User: The target is an HTH gntR-type domain-containing protein from Phytohabitans rumicis: MITLGCRTEAPETPMPIPMGYREIAADLRTRIEGGEYKRGEPLPTYRELAALYSVGITTMQRAIRELMFEGLVVGRQGKHLYVTEDAAP

The starting antibody Fv is: VH: EVQLVESGGGLVQPGGSLRLSCAASGFTVSNDVMTWVRQAPGKGLEWVSYILTRGDRTYYADSVKGRFTISRDNSKNTLYLQMNSLRAEDTAVYYCARYVRRDDAIVMGVWGQGTLVTVSS VL: DIQMTQSPSSLSASVGDRVTITCQASQDIGIFLNWYQQKPGKAPKLLIYDASNLYTGVPSRFSGSGSGTDFTFTISSLQPEDIATYYCQQDLESPLTFGQGTKVEIK

Where is the site?

Model: It centres on a target helix bearing Arg62, Arg65, Glu66 and Phe69. HC and LC mark the binder's heavy and light chains, each numbered sequentially; unmarked residues are the target's. All structures and binding effects here are computed predictions, not measurements.

User: What does HC Tyr50Leu + HC Arg57Asn do?

Model: The tyrosine grazes Phe69, and the arginine hydrogen-bonds to Thr84 and the Gly71 backbone. The pair is predicted to be damaging, so the start remains the running best. No reliable pose emerges; asparagine may be too short for those bonds.

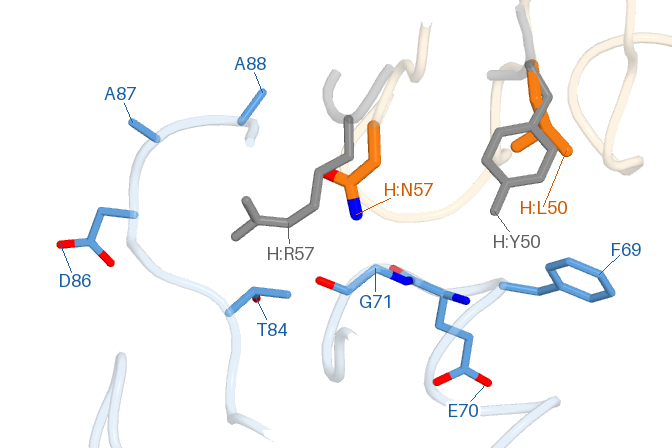
HC Arg57Asn + HC Tyr50Leu overlaid on the earlier pose near Phe69 and Gly71, with old side chains gray, new ones orange and target residues blue. Here and below, any dashes link polar atoms that lie close in one sampled model; a bond that most other predictions lack is treated as absent in the text.

User: And LC Ile29Val + LC Leu96Tyr?

Model: Neither original residue has a steady target contact. This round is predicted to be advantageous and becomes the running best. LC Tyr96 packs against Phe69, plausibly helping to bury that ring. Elsewhere, contacts form with Tyr21, Val74 and Gln77, while HC Thr53 loses its bonds to Phe69 and LC Asp50 its salt bridge to Arg65.

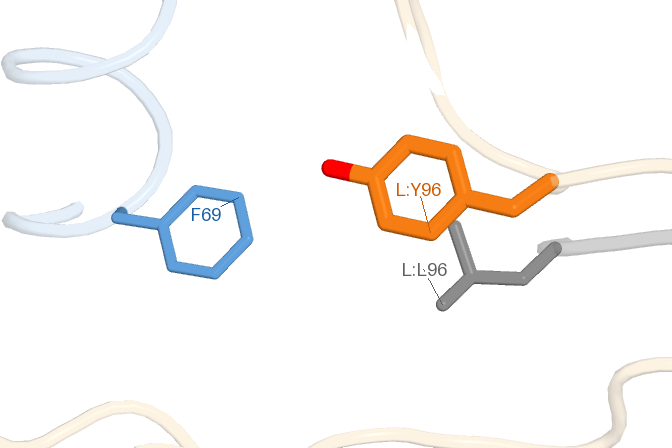
LC Leu96Tyr beside Phe69.

User: What about HC Val33Gln + LC Asp50Trp?

Model: The valine rests against Phe69, and the aspartate pairs with Arg62. The change is predicted to be severely damaging. No dependable pose results, but added polarity beside Phe69 and a lost charge pair could both hurt.

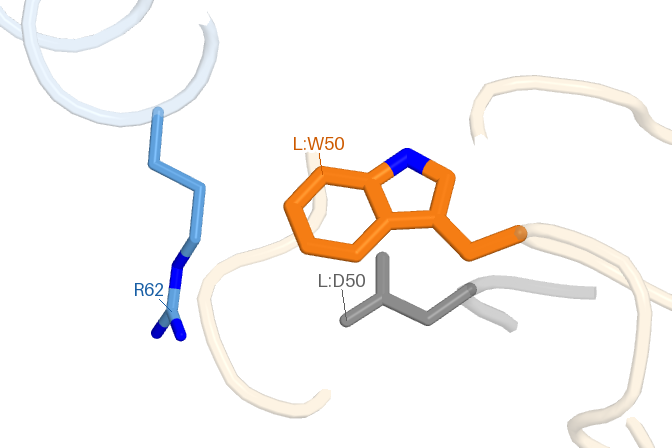
LC Asp50Trp beside Arg62.

User: HC Arg54Leu + HC Tyr59Trp + LC Gly30Tyr + LC Pro95Leu?

Model: The arginine pairs with Glu33 near Arg29, the tyrosine meets Val74, the glycine grazes Gln61, and the proline's backbone bonds to Gln77. Replacing them is predicted to be very damaging. The pose is uncertain, leaving the cause unresolved.

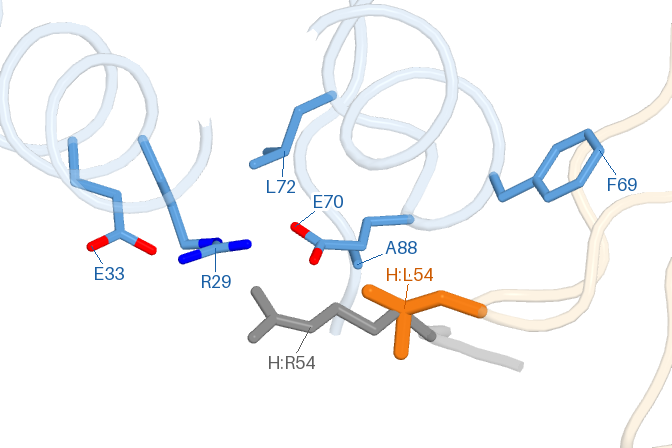
HC Arg54Leu near Arg29 and Glu33.

User: How does HC Arg54Tyr + HC Arg57Tyr fare?

Model: HC Arg54 pairs with Glu33, while HC Arg57 bonds to the Gly71 and Asp86 backbones. The tyrosines are predicted to be damaging. They lie against Glu70, Gly71 and Thr84 without those polar links, suggesting this acidic edge prefers positive donors.

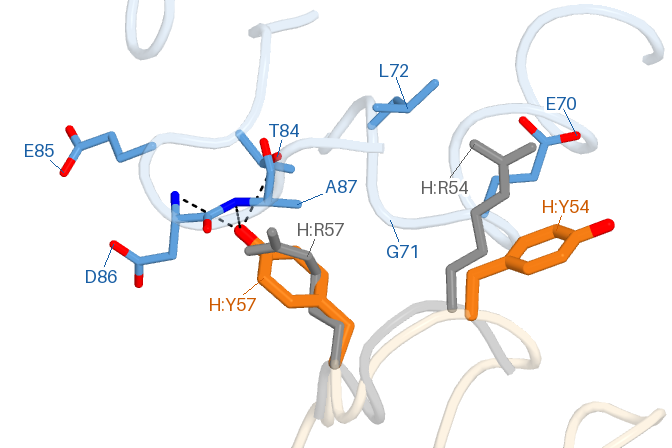
HC Arg54Tyr + HC Arg57Tyr near Glu70, Gly71 and Thr84.

User: And LC Glu93Gln + LC Ser94Pro?

Model: Both old residues make backbone hydrogen bonds to Gln77, and the glutamate also bonds to Tyr46. Predicted to be advantageous, the pair joins the running best. LC Gln93 now packs against Met68, which LC Pro94 brushes. A neutral, stiffer loop may suit that methionine enough to offset the lost bonds.

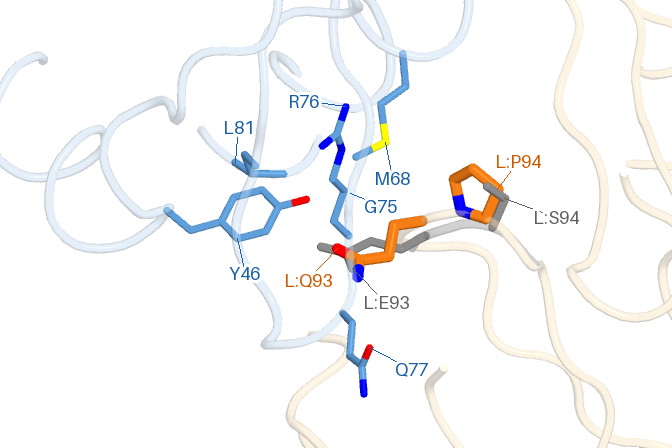
LC Glu93Gln + LC Ser94Pro near Tyr46, Met68 and Gln77.

User: HC Tyr50Asn + HC Tyr59Phe + HC Arg101Lys + LC Leu92Val?

Model: In order, the originals contact Phe69, Val74, Glu66, and both Tyr46 and Gln61. This round is predicted to be strongly damaging. Without a trustworthy pose, one can only suspect that smaller side chains loosen several contacts together.

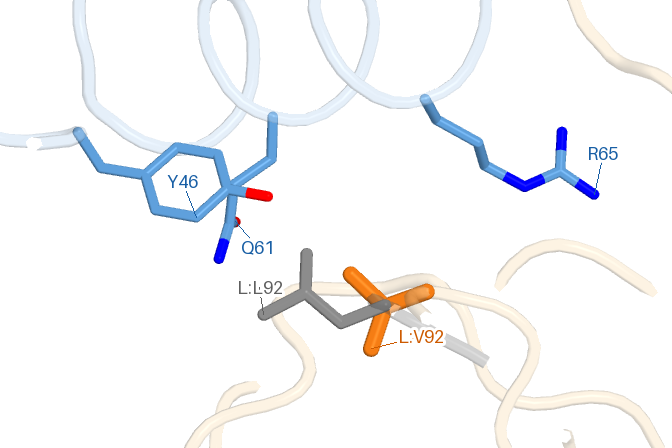
LC Leu92Val near Tyr46 and Gln61.

User: What happens with LC Phe32Leu + LC Asp50Tyr?

Model: The phenylalanine spans Gln61, Arg62 and Arg65, and the aspartate pairs with Arg62. The substitutions are predicted to be damaging. Leucine keeps only Gln61, and tyrosine's hydrogen bond to Arg65 probably cannot repay the lost packing and salt bridge.

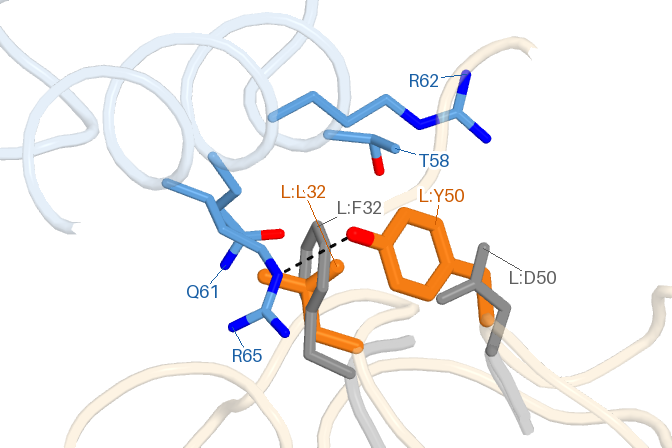
LC Phe32Leu + LC Asp50Tyr near Gln61, Arg62 and Arg65.

User: HC Arg57Lys + HC Tyr99Phe + HC Arg102Glu + HC Val107Ile?

Model: HC Arg57 bonds to the Gly71 backbone and HC Tyr99 meets Phe69; the others lack steady contacts. The set is predicted to be advantageous and is carried forward. Lysine keeps the Gly71 bond and adds a salt bridge to Asp86, while phenylalanine stays against Phe69. That bridge may explain the gain, though no substitution is isolated.

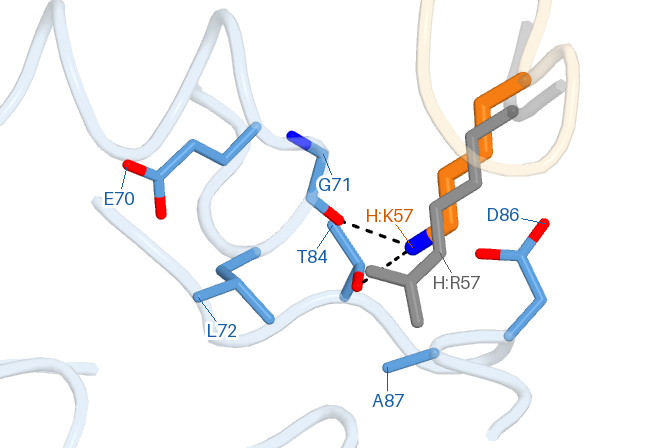
HC Arg57Lys near Gly71 and Asp86.

User: HC Leu52Phe + HC Ala105Gly + LC Ile31Leu + LC Asp91Tyr?

Model: The leucine touches Phe69, the alanine skims Arg62, the isoleucine meets Thr58, and the aspartate pairs with Arg65. The combination is predicted to be severely damaging. No clear pose emerges; crowding Phe69 and removing Arg65's charge partner are possible causes.

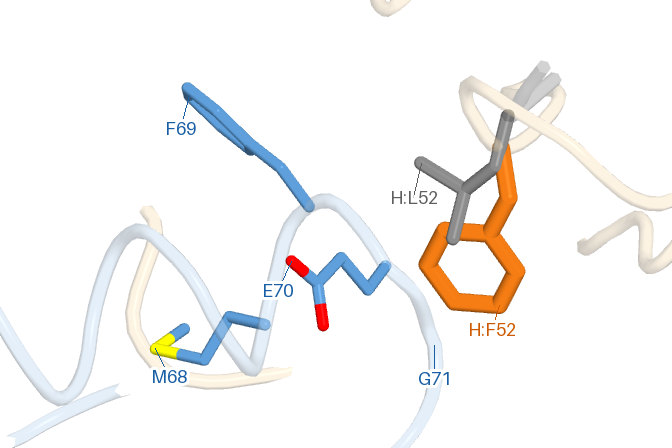
HC Leu52Phe beside Phe69.

User: What about LC Leu33Val + LC Tyr55Phe?

Model: Neither position steadily touches the target. The pair is predicted to be tolerated, with about no change, and is not kept. The replacements also make no lasting contact, which likely explains this.

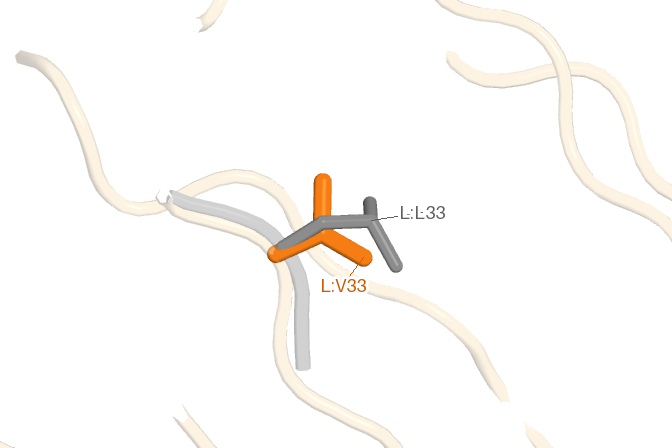
LC Leu33Val, with no target residue nearby.

User: And HC Gly55Asn + LC Tyr55Phe?

Model: Both start without stable contacts. This round is predicted to be neutral, so the running best stands. The asparagine bonds to the Glu70 backbone, perhaps merely replacing a bond to water.

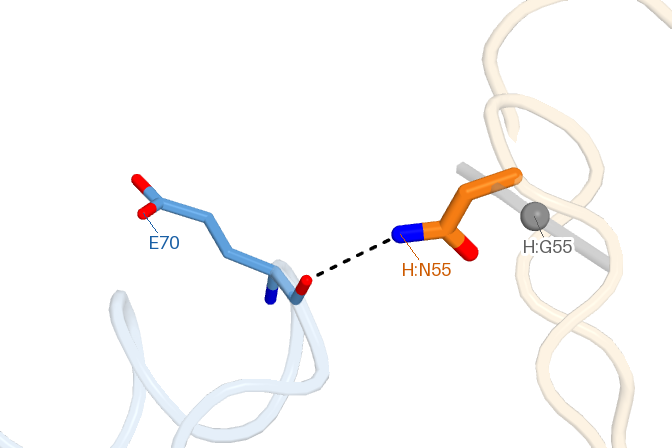
HC Gly55Asn beside Glu70.

User: HC Tyr59Asn + HC Arg101Tyr + HC Asp104Asn + LC Asp28Asn?

Model: HC Arg101 pairs with Glu66, and HC Asp104 holds Tyr21 and Arg62; the others touch little or nothing. These changes are predicted to be highly damaging. HC Tyr101 only skims Arg22 and Glu66, and HC Asn104 keeps just a backbone bond to Arg62, suggesting lost charge complementarity.

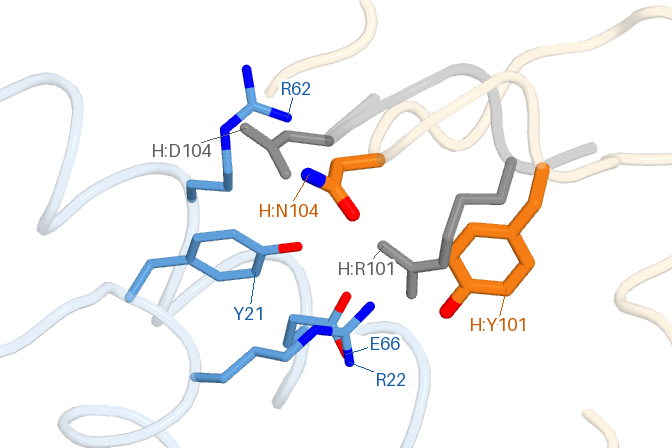
HC Asp104Asn + HC Arg101Tyr near Tyr21, Arg22, Arg62 and Glu66.

User: How about HC Asp32Ser + HC Val100Ile?

Model: Neither residue engages the target steadily. Predicted to be tolerated without gain, the pair is left behind. The new side chains likewise find no steady partner.

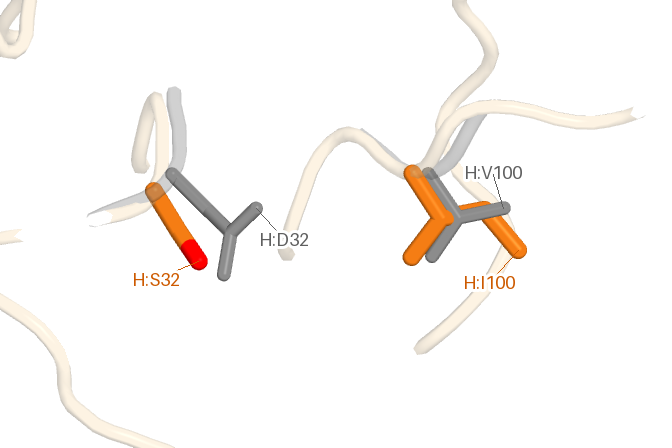
HC Asp32Ser + HC Val100Ile, with no target residue nearby.

User: HC Arg101His + HC Glu102Ser + LC Leu92Phe + LC Tyr96Leu?

Model: The arginine pairs with Glu66, the glutamate has no steady partner, the leucine meets Gln61, and the tyrosine now only brushes Phe69. The set is predicted to be very damaging. Histidine lies against Arg22 and phenylalanine gains Tyr46, but the Glu66 bridge, that Phe69 contact and bonds to Gly71 and Tyr21 vanish, probably outweighing the added packing.

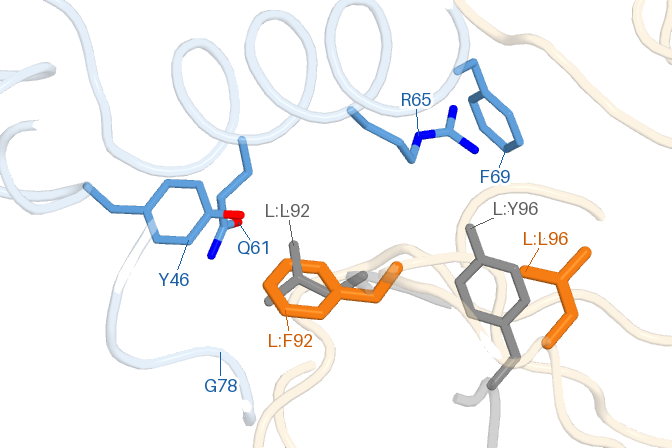
LC Leu92Phe + LC Tyr96Leu near Tyr46, Gln61 and Phe69.

User: And HC Thr53Pro + HC Gly55Asn?

Model: Neither currently holds the target. The effect is predicted to be neutral, leaving the running best unchanged. Proline grazes Phe69 and asparagine again bonds to the Glu70 backbone, apparently adding little.

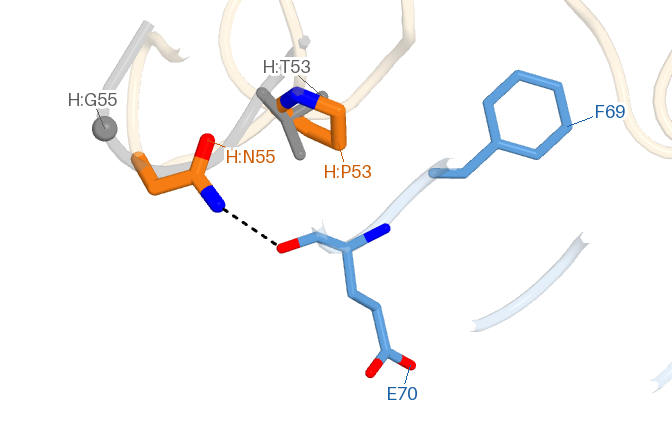
HC Thr53Pro + HC Gly55Asn near Phe69 and Glu70.

User: HC Tyr59Ser + HC Asp104Asn + HC Ala105Ile + LC Phe32Leu?

Model: The tyrosine skims the Val74 area, the aspartate holds Tyr21 and Arg62, the alanine grazes Arg62, and the phenylalanine covers Gln61, Arg62 and Arg65. This round is predicted to be damaging. Asparagine bonds to Tyr21 and Arg22, and isoleucine packs against Tyr21 and Arg62. However, serine loses contact and leucine only brushes the helix, which may cost more.

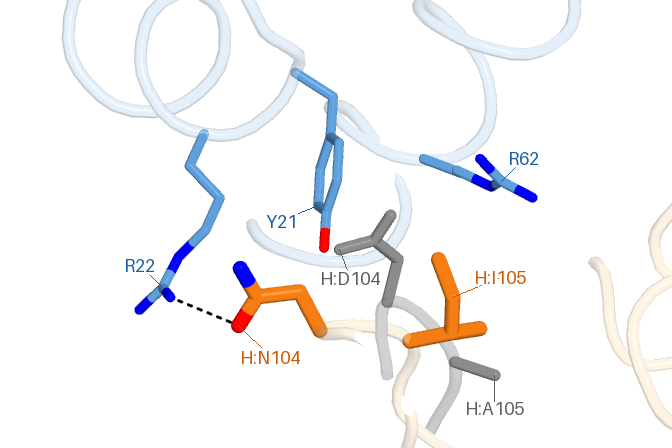
HC Asp104Asn + HC Ala105Ile near Tyr21, Arg22 and Arg62.

User: Which design is best overall?

Model: It carries HC Arg57Lys + HC Tyr99Phe + HC Arg102Glu + HC Val107Ile + LC Ile29Val + LC Glu93Gln + LC Ser94Pro + LC Leu96Tyr. With a confidently modelled interface, it is predicted to be far better than the start: VH: EVQLVESGGGLVQPGGSLRLSCAASGFTVSNDVMTWVRQAPGKGLEWVSYILTRGDKTYYADSVKGRFTISRDNSKNTLYLQMNSLRAEDTAVYYCARFVREDDAIIMGVWGQGTLVTVSS VL: DIQMTQSPSSLSASVGDRVTITCQASQDVGIFLNWYQQKPGKAPKLLIYDASNLYTGVPSRFSGSGSGTDFTFTISSLQPEDIATYYCQQDLQPPYTFGQGTKVEIK

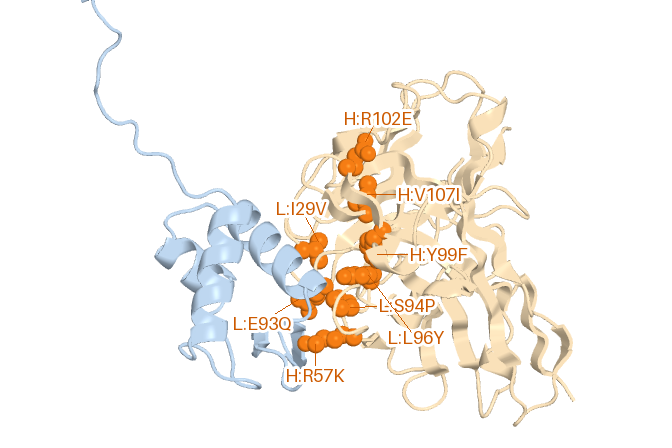
The final complex, with the target pale blue, the binder pale orange and substituted side chains as orange spheres.

User: What does this target want from a binder?

Model: The predictions favor surrounding Phe69 with hydrophobic side chains: HC Val33, HC Leu52, HC Phe99 and HC Ile106, with LC Tyr96 nearby. Around that core they favor matched charges: LC Asp50 for Arg62, LC Asp91 for Arg65, HC Arg101 for Glu66 and HC Lys57 for Asp86. HC Asp104 against Tyr21, an aromatic LC Phe32 across the helix and a neutral LC Gln93 beside Met68 complete the pattern.

They disfavor trading salt bridges for aromatic bulk, shrinking LC Phe32, or placing amides against Phe69. Because the substitutions come in groups, each single-position preference remains an inference.